Fitting a nanobody to a staphylococcal DUF1542 domain

A helical surface rich in acids and amides is an awkward thing to grip, because water already satisfies its polar groups. A binder must replace those hydrogen bonds while finding enough nonpolar surface to bury. That is the problem posed by this DUF1542 domain-containing protein from Staphylococcus, and the binder here is a nanobody. All structures and outcomes below are model predictions, untested by experiment.

Target sequence: ADTILNEDANHVETTNRASQAEIDGLVTKLQAALIDNQAAIAELDAKAQEKVTAAQQSKKVTQDEVAALVTKINNDKNNAIAEINKQKSAQGVTTEKDNGIAVLEQDVITP

Starting nanobody: QVQLVETGGGLVQPGGSLKLSCAASGSDLDINSMGWYRQAPGKQRELVATMFDDGRTDSEDSVKGRFTISRDNAKNTVYLQMNSLKPEDTAVYYCNAVILQGYRRAYWGQGTQVTVSS

The predicted pose of the binder on its target:
């Protein structure tokens, strides 16, 4: 999110002052992008916690197998968050969130 | 680049059968899993069945005993045999593959409509 604000730093404030409408539009766009990232990351966190809880409650596998699955879940979550943070559009954020959710849904204990 | 191509959807009567097929293509496919999701109108997409790279499978409780996931010898194509179909099985069915490309990433087919109606 702070990178988005830095990318707008090339608007030269000292030589061309943006109108209040232009400033309000940029703030709205940045807030919308930030909100989308935060909501998407929250969905990934919630799904990952759901999967961790399911893994820890399984009685069909060893403690080492549970720990390995938990590590995989956290890696899959963190990779999805990294891809979300690379996106420059709300659609891109949603796409990467949906992909991350799909990967996490496949993180199950298998018989 | 990865492409998933689905076939096999259609209209059937309750109690009927369909077999869905999904073929993955592309270079350097390190497939961790392939499977099927479905999405009925007004509902969230739900996981139906998964084939993992080691051959183990998992499926949703509501389809156990009726749907069977299998794959070809090359492990690039999965099938979903759907028997004893019910109206509640009506949905768009999507193939999914999770492929390792630096990290695990999901790919989706275009969806194929399955309609169970008299």
């Amino acid at each position: 999110a702070d990178t988005i604000l830095n990318e707008d730093a090339n608007h030269v404030e000292t030589t061309n002052r943006a109108s209040q409408a232009e400033i309000d539009g940029l703030v709205t766009k940045l807030q919308a992008a930030l909100i989308d990232n935060q909501a998407a990351i929250a969905e990934l966190d919630a799904k990952a916690q759901e999967k961790v809880t399911a893994a820890q409650q399984s009685k069909k596998v060893t403690q080492d197998e549970v720990a390995a699955l938990v590590t995989k879940i956290n890696n899959d979550k963190n990779n999805a968050i990294a891809e979300i943070n690379k996106q420059k559009s709300a659609q891109g954020v949603t796409t990467e969130k949906d992909n991350g959710i799909a990967v996490l849904e496949q993180d199950v204990i298998t018989p | 680049q990865v492409q998933l191509v689905e076939t096999g959807g259609g209209l059937v009567q309750p109690g009927g059968s369909l077999k869905l097929s999904c073929a993955a293509s592309g270079s350097d496919l390190d497939i961790n899993s392939m499977g099927w999701y479905r999405q009925a109108p007004g509902k969230q997409r739900e996981l139906v069945a998964t084939m993992f790279d080691d051959g183990r499978t998992d499926s949703e409780d509501s389809v156990k005993g009726r749907f069977t996931i299998s794959r070809d010898n090359a492990k690039n194509t999965v099938y979903l045999q759907m028997n004893s179909l019910k109206p509640e099985d009506t949905a768009v069915y999507y193939c999914n593959a999770v492929i390792l490309q630096g990290y695990r990433r999901a790919y989706w087919g275009q969806g194929t409509q399955v309609t169970v109606s008299s």

Residues are numbered sequentially along each chain, not by an antibody scheme. Each step makes substitutions in the incumbent, the best nanobody so far, and is judged against it.

True or false: D58->H/L100->Y weakens predicted binding. False, it strengthens it, and this variant becomes the incumbent. In the binder's CDR2 loop, D58 has no steady contact, whereas H58 rests on target V108 and hydrogen-bonds to the backbone of target I109. Histidine's flat, polar ring plausibly suits a loop offering both hydrocarbon and exposed backbone. Position 100 in CDR3 makes no steady contact with either side chain, but the two substitutions cannot be credited separately.

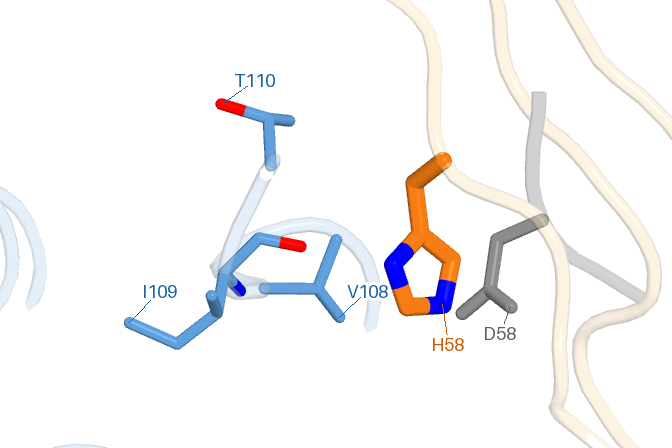
D58->H near target V108, I109 and T110, with the old side chain gray, the new one orange and target residues blue. Each close-up shows one of several predicted models, with close polar atoms joined by dashes; the text follows the consensus of the predictions, so the two can differ.

Would R56->N/R105->S hurt how this binder sticks to the target? Yes, it is predicted to hurt. The shorter N56 in CDR2 still lies against target T110 but loses arginine's hydrogen bond to its backbone, perhaps for lack of reach. In CDR3, R105 only grazes target N99, and serine gives up even that.

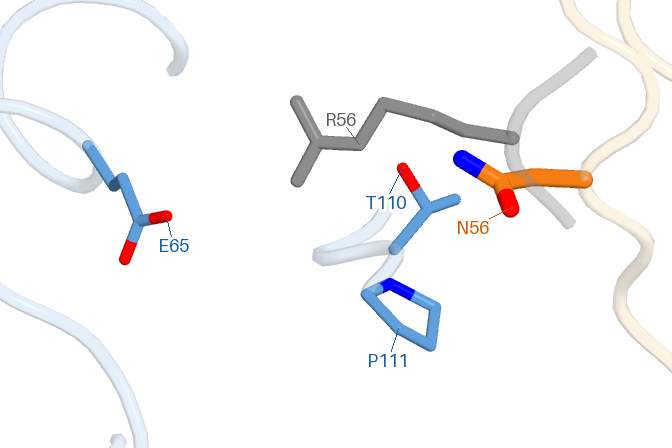
R56->N near target E65, T110 and P111.

Is predicted binding enhanced by F52->Y/A106->G? No, it is greatly diminished. The binder's F52, in CDR2, lies on target V108 and T110, while Y52 merely brushes Q106 and V108. The neighboring binder residues R56 and H58 also lose contacts. G106 in CDR3 keeps alanine's backbone hydrogen bond to target N99, though glycine may loosen the loop.

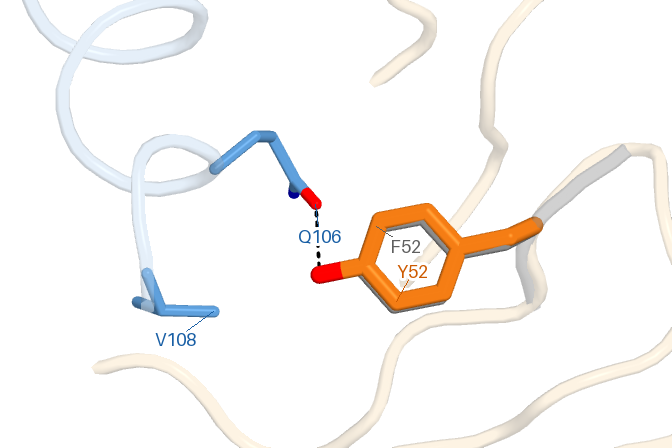
F52->Y near target Q106 and V108, with the old binder laid onto the new pose.

True or false: F52->M/R56->I/R104->P makes a weaker binder in the model. True, far weaker. M52 and I56 hardly reach the target loop that their predecessors hold. In CDR3, R104 forms salt bridges with target D76 and D107 and a backbone hydrogen bond to N99. Proline, with neither a charge nor a backbone NH, keeps only the contact with target V103. Any of these losses could contribute.

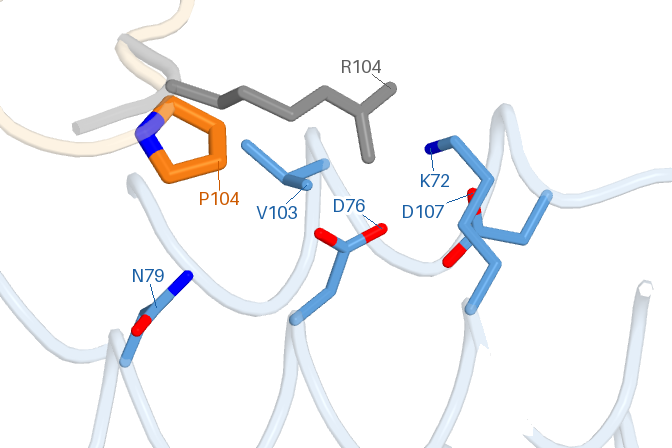
R104->P near target K72, D76, N79, V103 and D107.

Would R56->Y/H58->I/R105->T hurt binding? Yes, it is predicted to hurt badly, and the binder shifts on the target. Y56 lies against target T110 and P111, I58 skims E105 and V108, and T105 makes only glancing contacts. The hydrogen bonds from binder positions 56 and 58 to the target backbone both disappear, suggesting that nonpolar contact is a poor replacement here.

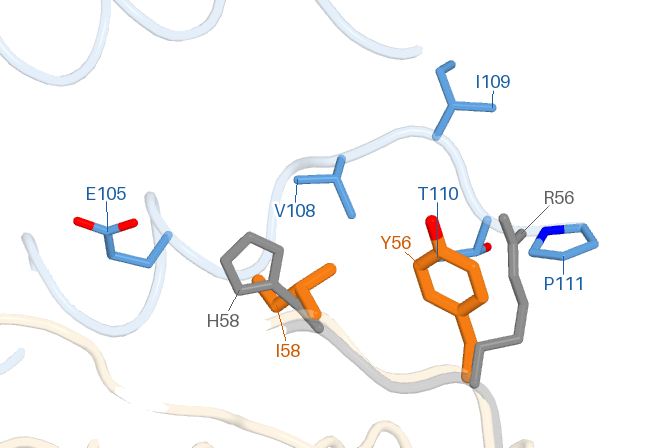
R56->Y/H58->I near target V108, I109, T110 and P111, with the old binder laid onto the new pose.

Is computed binding enhanced by F52->L/A106->E? No, it falls sharply, and the model cannot place the binder reliably. Leucine removes the flat ring from target V108 and T110, while glutamate brings a negative charge beside N99 on an already acidic target. Both are plausible liabilities, but there are no trustworthy new contacts to inspect.

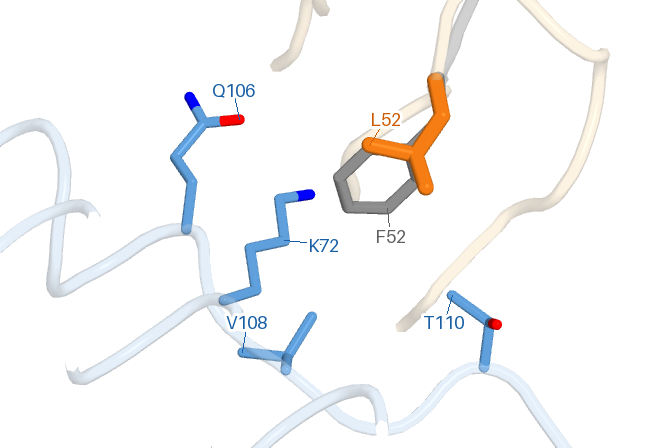
F52->L near target V108 and T110, with the variant laid onto the incumbent's pose.

True or false: D28->F/H58->Y/R105->K weakens predicted binding. False, it barely shifts, and the incumbent stays. Position 28 in CDR1 has no steady contact before or after, and K105 grazes target N99 as arginine does. Y58 keeps the contact with target V108 without the hydrogen bond to I109, so a ring may matter more here than that bond.

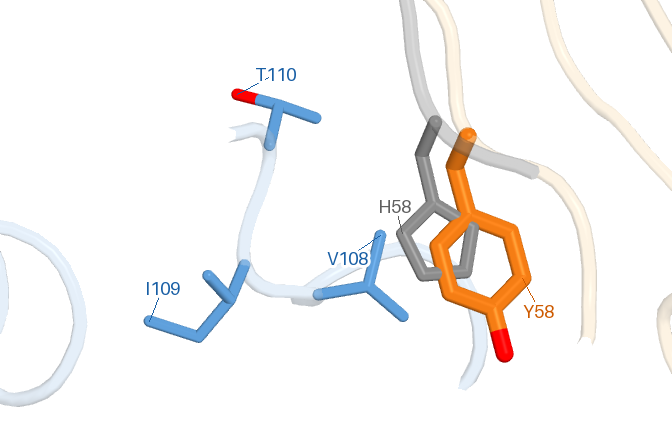
H58->Y near target V108, I109 and T110.

Would V98->I hurt binding? No, it should help, and it is carried forward. The binder's V98, in CDR3, only just reaches target V103 and Q106, whereas isoleucine fits against both. Framework residues Y37 and L47 also gain contacts with target Q106. The gain belongs to a single added methylene group, which probably fills a small gap against the helix.

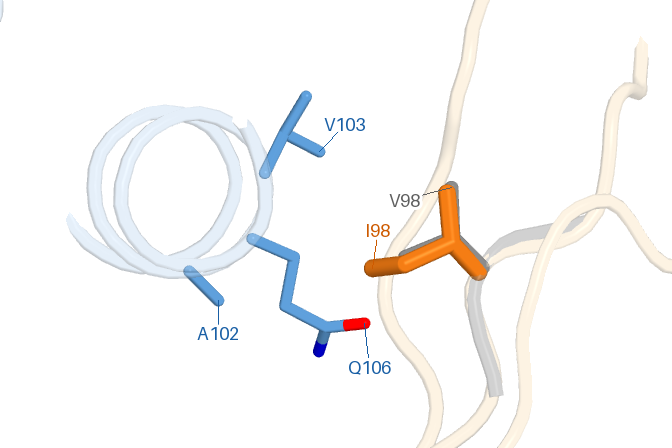
V98->I near target A102, V103 and Q106.

Is predicted binding enhanced by F52->Y alone? No, it is essentially unaltered, so phenylalanine stays. Y52 keeps the contact with target T110 and trades V108 for Q106, hydrogen-bonding to its backbone. Tyrosine is therefore tolerated. The earlier loss with F52->Y/A106->G may reflect the glycine or the pairing, although the incumbent has since changed.

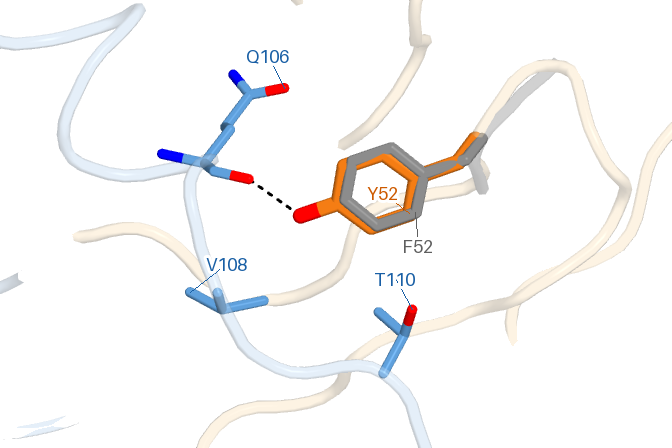
F52->Y near target Q106, V108 and T110.

True or false: R56->Y/R104->I/R105->T makes a weaker binder in the model. True, much weaker, with no dependable placement. In the incumbent, R56 pairs with target E65 as well as holding T110, and R104 pairs with D76 and D107. Removing three positive charges at once may be costly against an acidic surface, but no single arginine can be blamed.

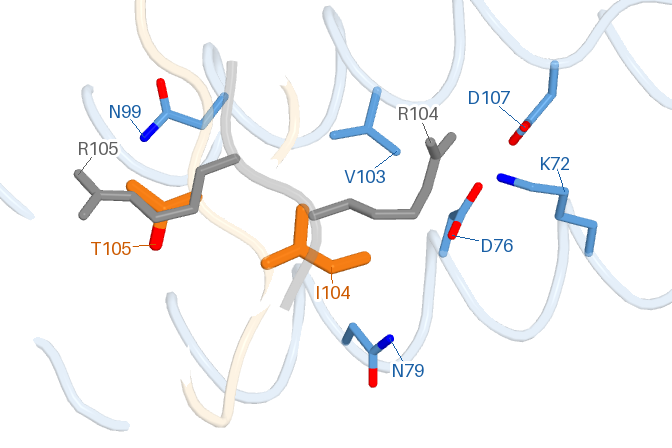
R104->I/R105->T near target D76, N99, V103 and D107.

Would I98->F hurt binding? Yes, it is predicted to hurt a great deal. F98 adds target A102 to the V103 and Q106 contacts of isoleucine. Yet binder Y37 loses its hydrogen bond to target E105, L47 leaves Q106, and F52 leaves V108. The rigid ring seems too bulky, gaining local contact at its neighbors' expense.

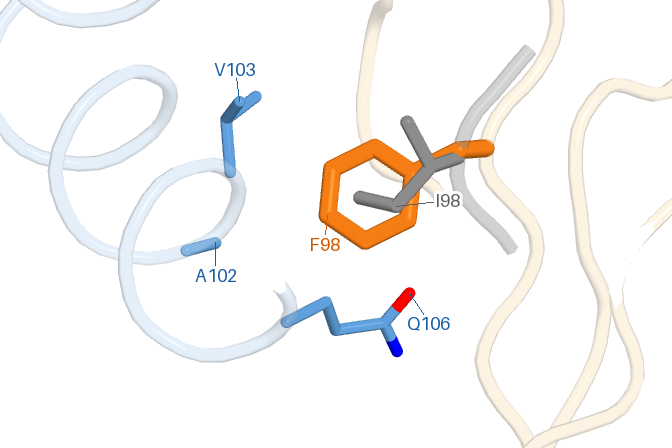
I98->F near target A102, V103 and Q106.

Is predicted binding enhanced by R56->I/R105->M/A106->Q? No, it is severely diminished, and the binder's position becomes uncertain. Isoleucine cannot supply R56's salt bridge to target E65 or a side-chain hydrogen bond to T110. Methionine replaces a marginal contact with target N99, while glutamine may crowd the spot beside that residue.

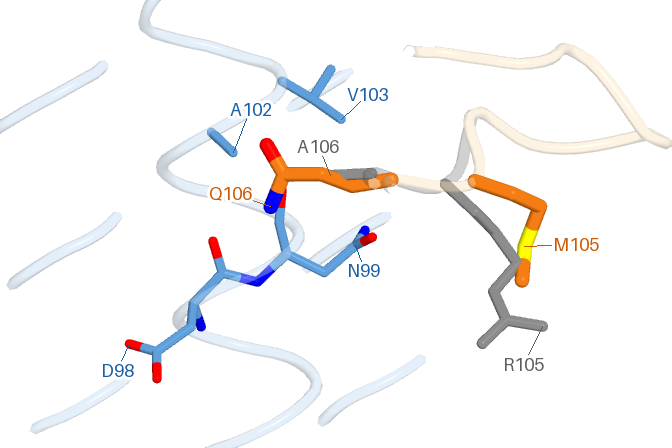
R105->M/A106->Q near target D98, N99, A102 and V103, with the variant laid onto the incumbent's pose.

True or false: F52->L/R104->H/R105->T weakens computed binding. True, drastically, and no convincing complex emerges. Leucine again removes the ring that covers target V108 and T110. Histidine, shorter and mostly uncharged, is unlikely to reproduce R104's salt bridges, and threonine removes another charge near target N99. Their individual effects remain unresolved.

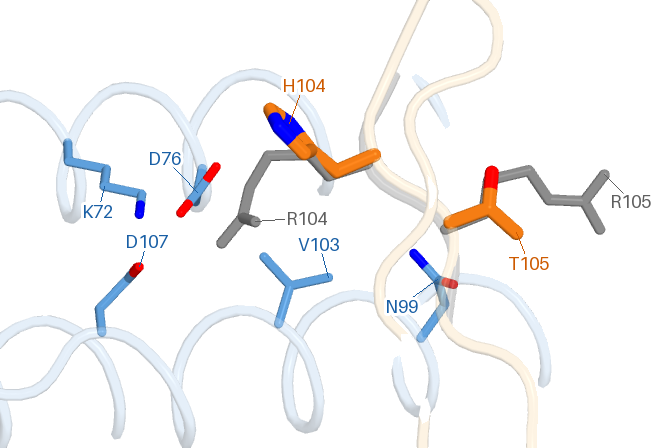
R104->H/R105->T near target D76, N99 and D107, with the variant laid onto the incumbent's pose.

Would I31->L/R104->V/A106->V hurt binding? No, it is expected to help, and all three are carried forward. V104 gives up arginine's salt bridges and leans on target N79, but also ends the close approach to positively charged K72. V106 sits against target N99 in place of alanine's backbone hydrogen bond, and position 31 in CDR1 remains without steady contact.

The binder's Y100 now lies on target D76 and hydrogen-bonds to both K72 and D76. This rearrangement may explain the gain, though no substitution is isolated. Evidently R104's salt bridges are dispensable, so their loss alone need not explain the earlier setbacks.

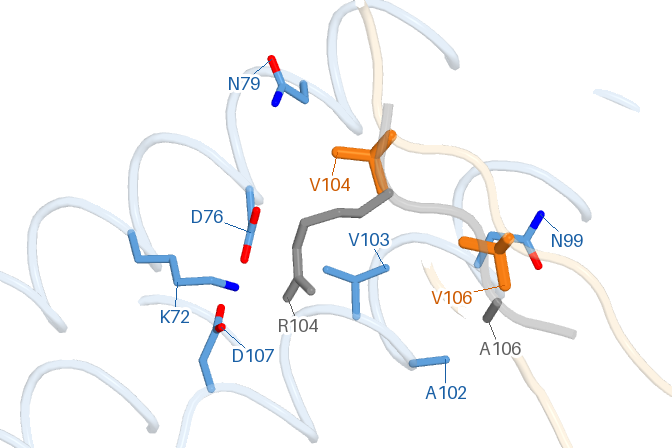
R104->V/A106->V near target K72, D76, N79 and N99.

Is predicted binding enhanced by G35->A/R56->E/I98->Q? No, it is strongly diminished. A35 in CDR1 grazes target Q106 as glycine does, and Q98 keeps the V103 contact while adding a hydrogen bond to Q106. However, E56 loses both of arginine's hydrogen bonds to target T110, and binder Y100 lets go of K72 and D76. Charge reversal at 56 is a reasonable suspect, as is burying a polar group at 98.

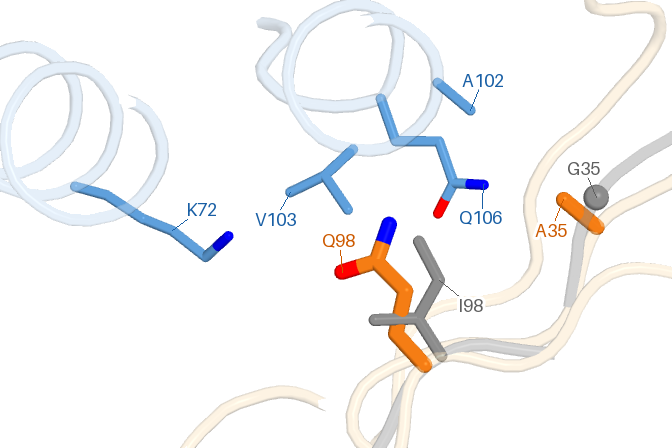
G35->A/I98->Q near target A102, V103 and Q106.

True or false: G35->S/T57->S/Y100->D makes a weaker binder in the model. True, far weaker, with no reliable binding geometry. Binder G35 and T57 only skim target Q106 and T110, respectively. Y100 has more to lose, and aspartate would replace its ring with a negative charge near target D76. Repulsion is plausible but unproven.

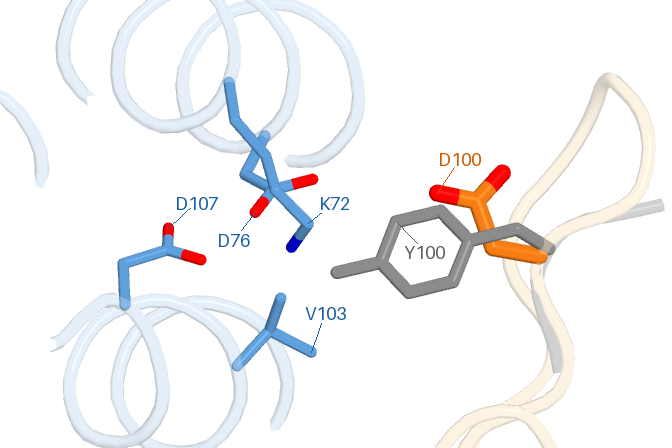
Y100->D near target K72, D76 and D107, with the variant laid onto the incumbent's pose.

Would F52->V/R56->H/N96->Q hurt binding? Yes, the predicted damage is large, and the model finds no settled fit. Valine offers less surface to target V108 and T110 than phenylalanine, and histidine lacks arginine's reach. The binder's N96, in CDR3, hydrogen-bonds to target Q106, a bond that glutamine's extra length could misalign.

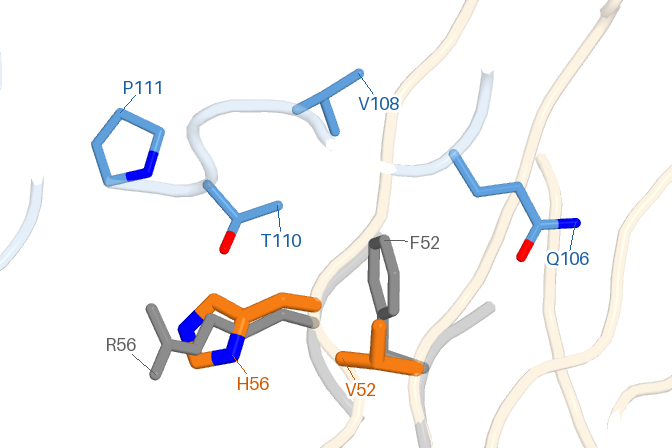
F52->V/R56->H near target V108, T110 and P111, with the variant laid onto the incumbent's pose.

Is computed binding enhanced by I98->F/Y100->F/V106->A? No, it drops steeply. F98 again spreads onto target A102, and A106 keeps the contact with N99. F100 lacks tyrosine's hydroxyl and loses both K72 and D76 on the target, while binder V104 leaves N79. The hydroxyl probably matters, but I98->F is already harmful alone and could account for much of the loss.

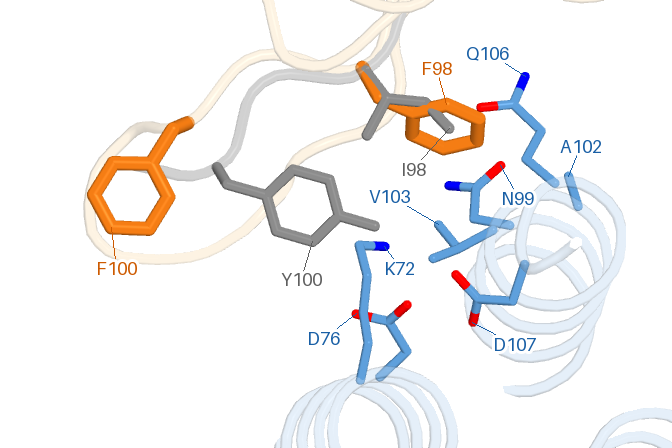
I98->F/Y100->F near target K72, D76, A102, V103 and Q106.

The best design overall is the incumbent carrying I31->L/D58->H/V98->I/L100->Y/R104->V/A106->V. It is predicted to bind far better than the starting nanobody, with a confidently modelled interface.

Final nanobody: QVQLVETGGGLVQPGGSLKLSCAASGSDLDLNSMGWYRQAPGKQRELVATMFDDGRTHSEDSVKGRFTISRDNAKNTVYLQMNSLKPEDTAVYYCNAIIYQGYVRVYWGQGTQVTVSS

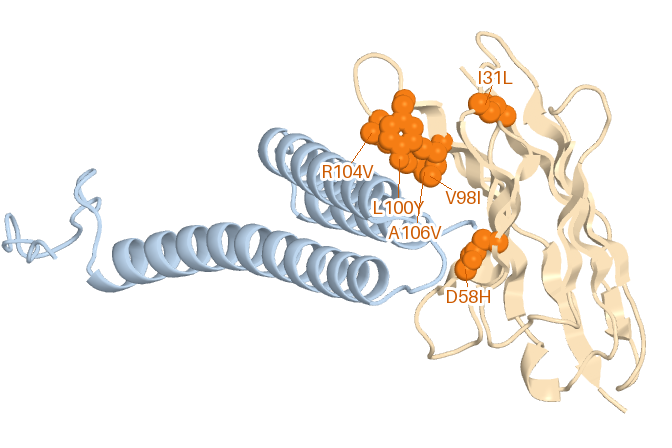
The final complex, with the target pale blue, the binder pale orange and side chains that differ from the start shown as orange spheres.

Along the target loop at V108 and T110, the predictions favor rings at binder positions 52 (phenylalanine or tyrosine) and 58 (histidine or tyrosine), with arginine at 56 supplying hydrogen bonds. Every variant lacking R56 or an aromatic residue at 52 fares worse, though always alongside other substitutions.

On the helices, they favor isoleucine at binder position 98 against target V103, tyrosine at 100 bridging K72 and D76, and compact valines at 104 and 106 against N79 and N99. Target Q106 is a hub, hydrogen-bonded by binder S33, Y37 and N96 and flanked by L47 and T50, while framework R45 and W108 hold target D98 and N99, respectively.

The clearest thing to avoid is a bulky ring at binder position 98. Less certainly, the predictions disfavor acids at 56, 100 and 106, and glycine or glutamine at 106. Throughout, they favor side chains that fit without displacing their neighbors.